Minibinder design against aldose 1-epimerase

The target was aldose 1-epimerase from Pseudomonadota.

Target sequence: MSNAALRLDVLPHLGGGIARFDWRGDHGALVPVFRRCEHPDTATDPNALACYPLLPYSNRIGNGRFELDGRRIVVPRNRRDEPLPIHGDGWLAPWQVDDATDTTLQLSLDRASGAPYAFRAIQSFALDDTTLSIALTIENTGRARLPFGLGLHPFLVRDDATELAAAAGGLWLSGADFLPVRHVSVPPAWQFGVAYPLPATLVNHAFTGWGGHATVSWPRRGLLLTIAADADSYVLYTPPGEPFFCFEPVDHPINAVNLPGGAAAHGMTLLAPGERLARRFAFTVERSDARIDAAAREGRRRRG

Starting minibinder: MKKRIYFESGIRLFKDPEDGKYYLKYIHTEFDEDGNEEKFVFPIGYRKEPLTDEEIEEAVAEYEEVFENE

Predicted starting complex, target first:
């Protein structure tokens, strides 16, 4: 898929995920916005992608189970290298191409025999001017009312000047098993209410009370990315020394099904059989002036 | 644990022999009125080279600040 400003490569057979999302610079040079999949023709692990869908839930489910209305619901492990079920099944499945143009793509997935989750999902991709729009839709085709959640897992380019702005009300600290242990106020070191450098430490936590708008700036590249989502949480993942980080817009925090008050209290949607959920995401690329970006940073200090 | 009255913190550095990386963990222990303790482990870094004392101090301060505000 491409237009005058953007190129998007999607792998329907590998989670319906994105292999490439590039900006067309002046003179037609392609500049990666997401980390590119290096070997798209031979890739078999969705973690090599530039982005994948998160459905019918995001991240890990503690103990591989939860309770709903006095029923115990068991969610099986979905990867050999993960001790817990993670990200649902959408990222691991092949998707059917329903329709494609130069600037639009629709994928569908039918998981009629899945347990506990049976569902039908749609991914819709559109390029318009400098914006990539993604819509996720899911229908509960199972027999039981279950909590559903939607999100995206983009891998963003990182350099030593990359900054994030993504205001949050708080976060769930994740322990050694990457499950939430405590909800806390946002500390000064992770104060993304204004454009702020990415942590040098490993951060892998769900931020809550997000307004659904974020920016990523790359002053060395002269680029700005605006992320808009109808979601009020994000997971920030900053693996040290890697040329990427993950900013995952999600409608629920990690392990929401097991948090105090239950899944619906934490942003998941309880869908009866036949009910549907949809979420929209937009990624807008702009050129930025390095002098303007430098002035915006002047009033801020790294805390130590 | 009902009510925390104080906490202790520390850093542990471990070189994994299988991948050769240095793993840094922040250890946070809380104590309640009855003398019960609860220990939390936060993985906060890994890299090919050992961290400097300054990098360790910065990482410790970052996480201690989280708990000082709570």
């Amino acid at each position: 898929m491409s237009n005058a400003a953007l190129r998007l490569d999607v792998l329907p057979h590998l989670g319906g995920g994105i292999a490439r999302f590039d900006w067309r610079g002046d003179h037609g040079a392609l500049v990666p916005v997401f980390r590119r999949c290096e070997h798209p023709d031979t890739a078999t692990d969705p973690n090599a992608l530039a982005c994948y869908p998160l459905l019918p839930y995001s991240n890990r489910i503690g103990n591989g189970r939860f309770e709903l209305d006095g029923r115990r619901i068991v969610v099986p492990r979905n990867r050999r290298d993960e001790p817990l079920p993670i990200h649902g099944d959408g990222w691991l499945a092949p998707w059917q191409v329903d329709d494609a143009t130069d600037t639009t793509l629709q994928l569908s997935l039918d998981r009629a025999s899945g347990a506990p989750y049976a569902f039908r999902a749609i991914q819709s991709f559109a390029l318009d001017d400098t914006t990539l729009s993604i819509a996720l839709t899911i229908e509960n085709t199972g027999r039981a009312r279950l909590p559903f959640g939607l999100g995206l897992h983009p891998f963003l380019v990182r350099d030593d000047a990359t900054e994030l702005a993504a205001a949050a009300g708080g976060l769930w600290l994740s322990g050694a098993d990457f499950l939430p242990v405590r909800h806390v106020s946002v500390p000064p070191a992770w104060q993304f209410g204004v454009a702020y450098p990415l942590p040098a430490t490993l951060v892998n936590h769900a931020f809550t009370g997000w307004g659904g708008h974020a920016t990523v700036s790359w002053p060395r590249r002269g680029l700005l990315l605006t992320i808009a989502a109808d979601a009020d949480s994000y997971v920030l993942y900053t693996p040290p020394g890697e040329p990427f980080f993950c900013f995952e817009p999600v409608d629920h925090p990690i392990n929401a099904v097991n948090l105090p008050g239950g899944a619906a209290a934490h942003g998941m949607t309880l869908l009866a059989p036949g009910e549907r959920l949809a979420r929209r995401f937009a990624f807008t690329v702009e050129r930025s002036d390095a002098r303007i970006d430098a002035a915006a940073r002047e009033g801020r200090r790294r805390r130590g | 644990m009902k009510k925390r009255i104080y906490f202790e913190s520390g850093i542990r550095l471990f070189k994994d022999p299988e991948d050769g990386k240095y793993y840094l963990k922040y250890i946070h222990t809380e104590f309640d009125e009855d003398g019960n303790e609860e220990k939390f482990v936060f993985p906060i870094g890994y890299r090919k080279e050992p961290l400097t004392d300054e990098e360790i101090e910065e990482a410790v301060a970052e996480y201690e600040e989280v708990f000082e505000n709570e």

All structures and binding effects described here were computed, and none was measured.

In round 1, the mutations Y6R and E62Q were a predicted gain for binding over the starting design. Binder position 6, in the first strand, made no steady target contact either way. On the helix, E62 had rested against target A189 and W190 and hydrogen-bonded to W190 and T201, whereas Q62 kept only the A189 contact. Elsewhere, binder Y46 gained a hydrogen bond to target Y237 and binder A59 met target T201, while binder V66 lost some packing. These mixed changes did not clearly explain the gain. The double mutant became the reference.

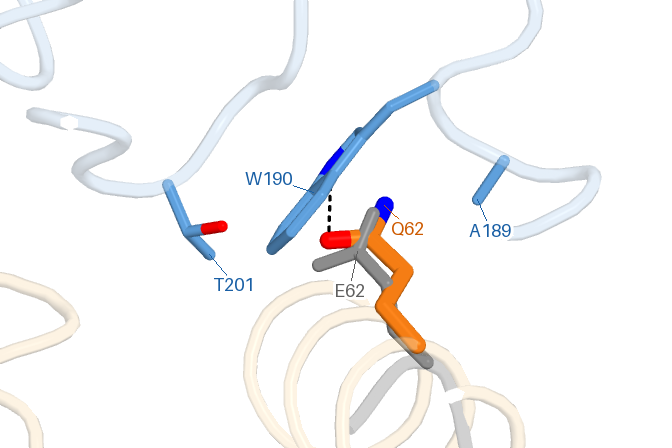
E62Q beside target A189, W190 and T201, with the old side chain in gray, the new one in orange and target residues in blue. Only one of the repeated predictions is pictured each time, with dashes for its possible hydrogen bonds; the text follows the consensus of the predictions, so the two can differ.

Once F42Y was introduced in round 2, the predicted interaction weakened sharply. F42, in the binder's third strand, had lain against target L173, S174, G175 and V181, and the mutant had no reliable binding pose. Tyrosine adds only a hydroxyl, which may have been costly to accommodate on this largely nonpolar patch. The reference stood.

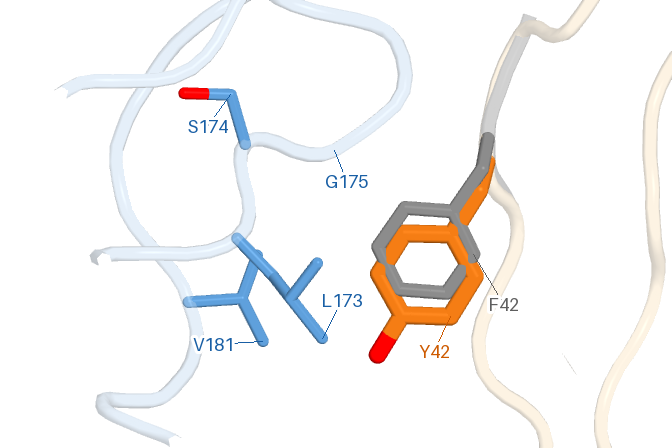
F42Y with target L173, S174, G175 and V181.

Carrying E30Y and F42I in round 3, the binder was predicted to bind worse than the reference, and it could not be placed on the target with confidence. E30Y removed the acid in the second strand that had formed a salt bridge with target R182. F42I replaced a flat ring with a smaller, branched side chain. Either could have caused the loss, and neither was kept.

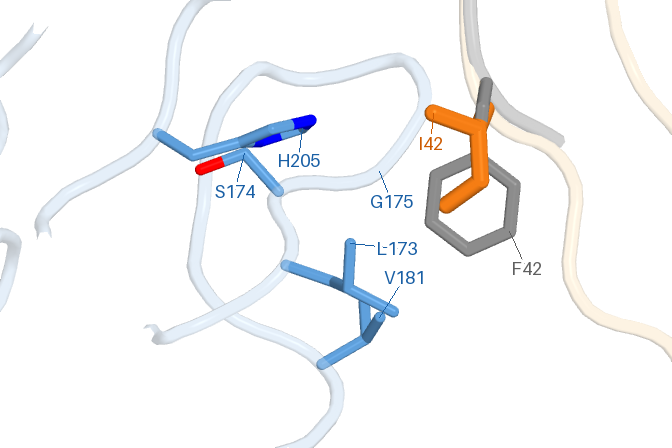
F42I with target L173, S174, G175, V181 and H205.

With G45N in round 4, the expected affinity fell steeply and the pose became uncertain. Binder G45, in the third strand, had only grazed target L202 and P240. A side chain there may have lacked room, or the strand may have needed glycine's backbone freedom. The mutation was dropped.

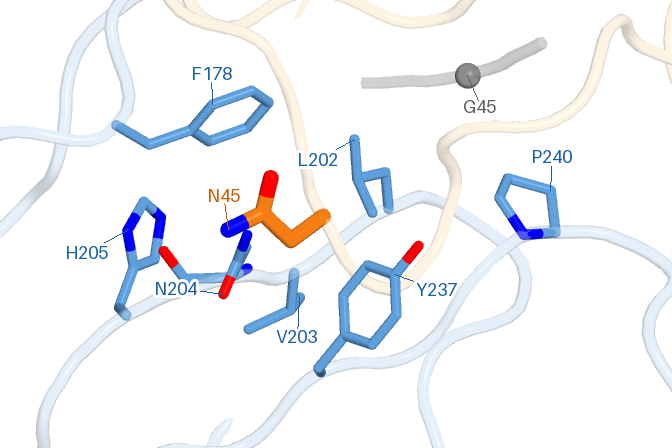
G45N, laid onto the earlier design's pose, with target F178, L202, H205, Y237 and P240.

Round 5 tested P43I, and the computed verdict was a gain. In the third strand, P43 had touched target A176, F178 and L202, and I43 held A176 and L202 but left F178. On the helix, binder Y63 and E65 gained hydrogen bonds to the target backbone at L202 and A189, respectively, and binder V66 traded target V184 for L173. Proline generally suits strands poorly, so a hydrophobic residue with an ordinary backbone may have seated the binder better. I43 joined the reference.

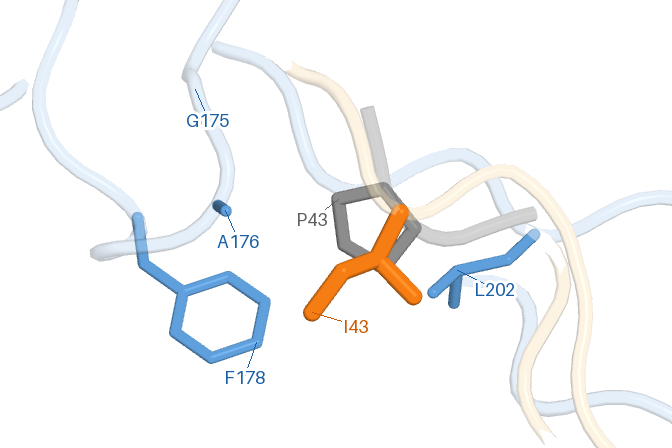
P43I with target G175, A176, F178 and L202.

In round 6, G45V and V66Y were a large predicted loss for binding. V45 reached target T201, but binder A59 and Q62 lost their contacts with that residue. On the helix, V66 had nestled against target L173, P187 and W190, and the bulkier Y66 exchanged W190 for V184. The result echoed G45N and was consistent with crowding at position 45, though the tyrosine could also have been responsible. Both were discarded.

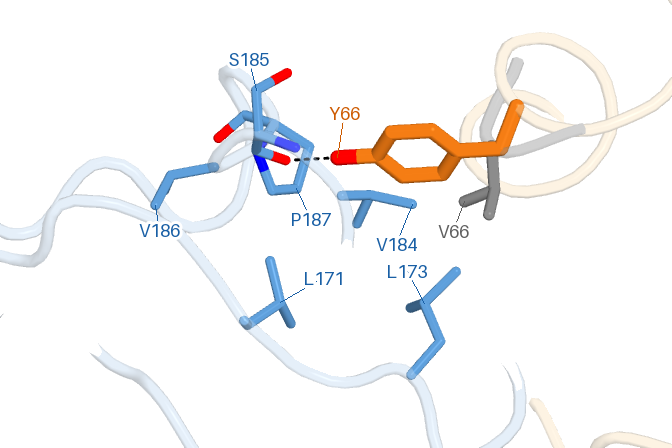
V66Y, with the old binder laid onto the new pose, beside target L173, V184 and P187.

Once R4Q and V66L were introduced in round 7, the modelled interaction weakened. Binder R4, in a loop, had sat near the like-charged target R182, and Q4 removed that pairing without making a steady contact. L66 touched the same target residues as valine. However, binder E65 and E70 lost their hydrogen bonds to the target backbone at A189 and S185, and E70 left target V184. Leucine's shape may have shifted the end of the helix, although its effect was not isolated. The reference was unchanged.

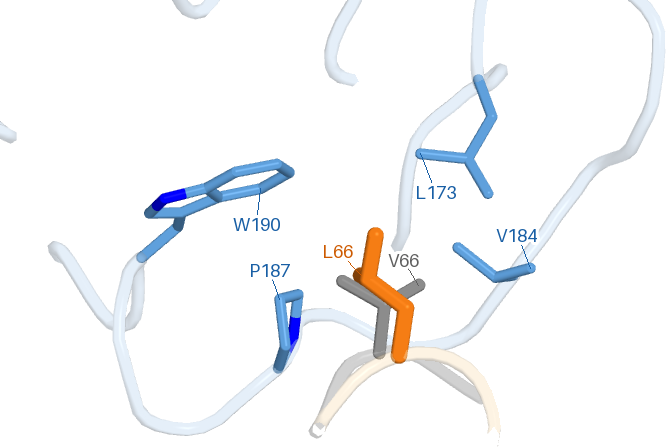
V66L with target L173, V184, P187 and W190.

Carrying A59V and Y63E in round 8, the binder was predicted to bind far worse than the reference, with no dependable pose. Both positions were on the helix. A59 had touched target T201, while Y63 had leaned on target W190 and hydrogen-bonded to H205 and the L202 backbone. Glutamate could hardly replace both the ring and its distant hydroxyl, and valine may also have been too bulky at 59. Neither was retained.

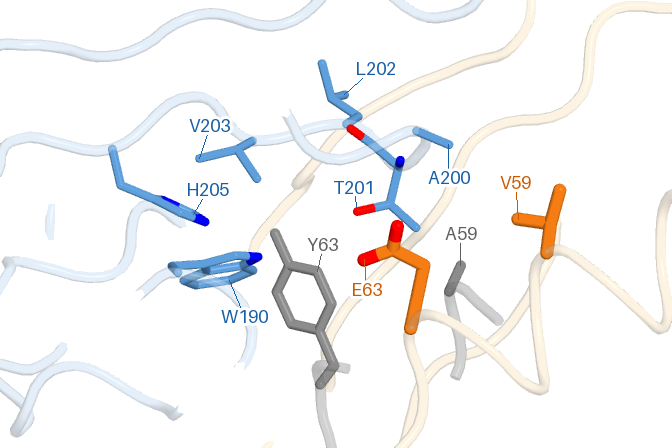
Y63E and A59V, laid onto the earlier design's pose, with target W190, T201, L202 and H205.

With V41S and E58K in round 9, the expected affinity held about steady. In the third strand, S41 lost valine's packing against target A176 but preserved the backbone hydrogen bond to it. The neighboring binder F42 slipped off target L173. Helix position 58 only brushed target A200 and T201 with either charge. The backbone at 41 thus seemed to matter more than its side chain. The reference stayed as it was.

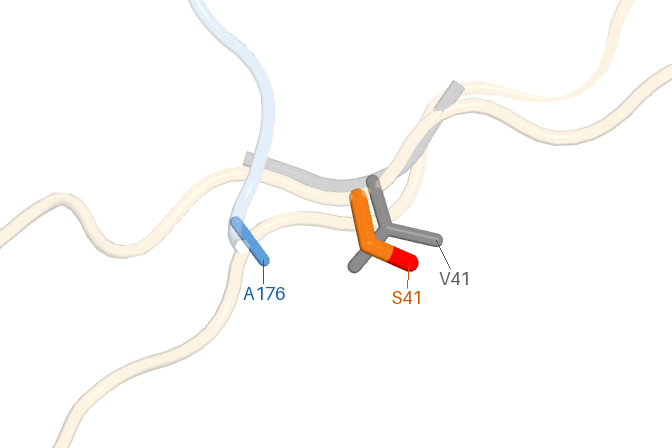
V41S with target A176.

Round 10 tried F42Y again, now alongside I43, and the computed verdict was a loss. This time the binder held a pose, with Y42 covering target L173, S174, G175 and V181 just as phenylalanine had. Binder V66 and F67 even gained packing on target V184 and R182, respectively. The contacts did not explain the loss, but a poorly satisfied hydroxyl would fit both tyrosine results. F42 remained.

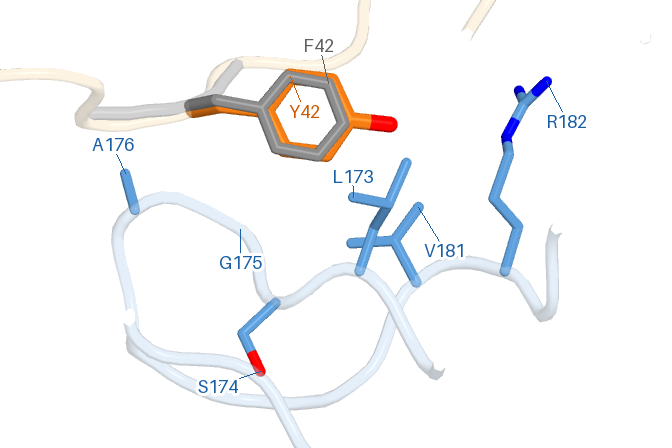
F42Y with target L173, S174, G175, A176, V181 and R182.

In round 11, E65D was predicted to be roughly binding-neutral. On the helix, E65 had rested on target P188 and hydrogen-bonded to the A189 backbone. The shorter aspartate barely reached target P187 and P188, which suggested that glutamate's contacts had contributed little. The mutation was not carried forward.

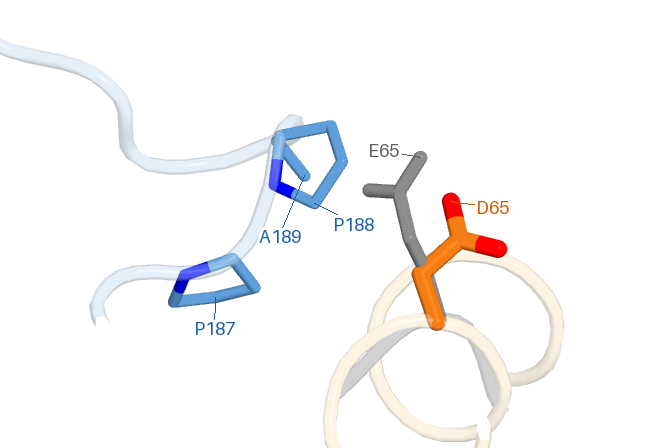
E65D with target P187, P188 and A189.

Once I43L and Y46S were introduced in round 12, the predicted interaction persisted largely unaltered. L43 stayed on target L202 and traded A176 for F178. Further along the strand, S46 gave up most of tyrosine's contact with target L202 and P240, along with its hydrogen bond to Y237. Binder K21 gained a salt bridge with target E242, while binder E65 and E70 lost their bonds to the target backbone. The ring at 46 appeared dispensable, unless other changes had compensated. The reference was kept.

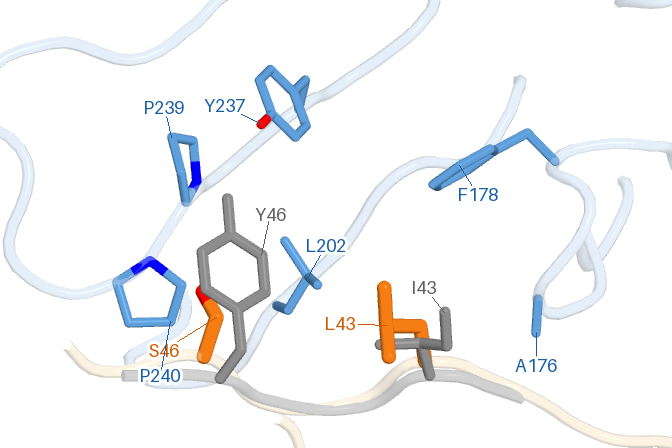
I43L and Y46S with target A176, F178, L202, Y237 and P240.

Carrying R4I and E70V in round 13, the binder was predicted to bind much like the reference. I4 removed the positive charge near target R182 and made no steady contact. At the binder's C-terminus, E70 had touched target V184 and hydrogen-bonded to the S185 backbone, whereas V70 only skimmed R182. Either both changes mattered little or they cancelled out. Neither was adopted.

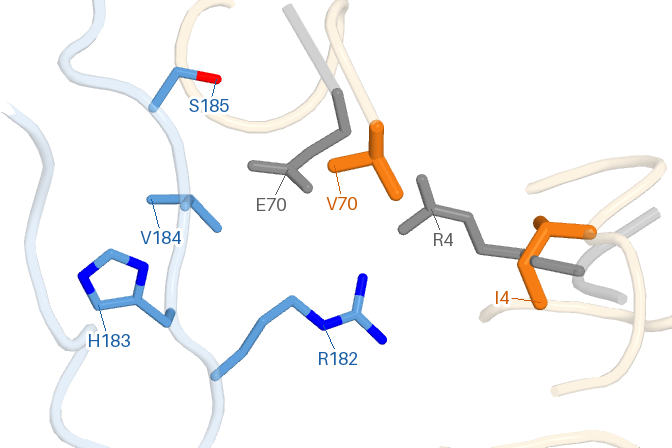
E70V and R4I with target R182, H183, V184 and S185.

With Y46Q and V66I in round 14, the expected affinity rose. Q46 kept the hydrogen bond to target Y237 without the ring's packing. I66 retained target L173, P187 and W190 and added V184, so its extra carbon may have filled the hydrophobic patch better while preserving valine's branching. Binder K48 gained a salt bridge with target E242, and binder E58 and F67 gained packing on target T201 and R182, respectively. Some contacts were lost, including the backbone hydrogen bond between binder I44 and target L202. Neither mutation could be credited alone, and both entered the reference.

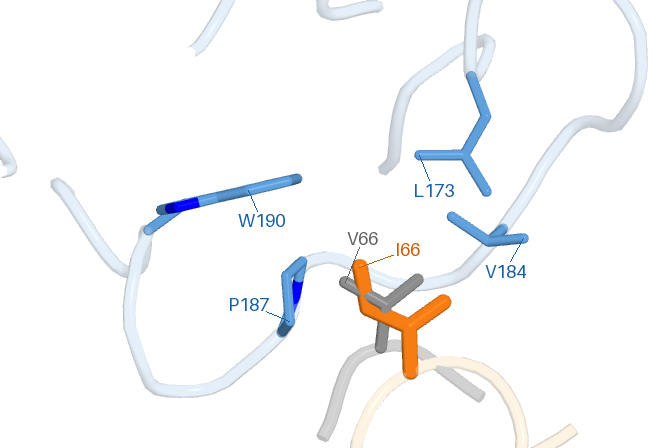
V66I with target L173, V184, P187 and W190.

The best design overall carried Y6R, P43I, Y46Q, E62Q and V66I. It had a confidently modelled interface and was predicted to bind far better than the starting design.

Final minibinder: MKKRIRFESGIRLFKDPEDGKYYLKYIHTEFDEDGNEEKFVFIIGQRKEPLTDEEIEEAVAQYEEIFENE

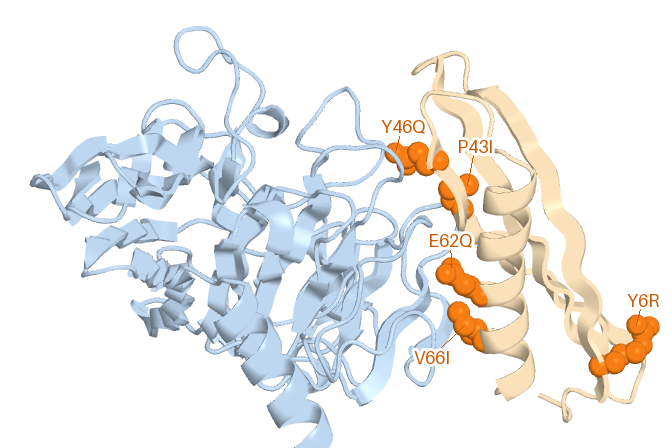
The whole final complex, with the target in pale blue, the binder in pale orange and side chains that differ from the start as orange spheres.

The predictions favored a binder that met this target with its third strand and its helix. In the strand, they favored a backbone hydrogen bond from position 41 to target A176, phenylalanine at 42 over target L173 to G175, an aliphatic residue at 43 and glycine at 45. Glutamine at 46 was enough to reach target Y237. On the helix, the best design placed Q62 by target T201, Y63 against target W190 and H205, and I66 among target L173, V184, P187 and W190. Salt bridges from binder E30 to target R182 and from binder K48 to target E242 accompanied these contacts, though neither was tested alone.

Binder positions 41, 58, 65 and 70 seemed tolerant of the side chains tried. The clearest mutations to avoid were F42Y and G45N, each of which lowered predicted binding by itself. E30Y, F42I, G45V, A59V, Y63E, V66L and V66Y also warranted caution, although each was seen only within an unfavorable pair.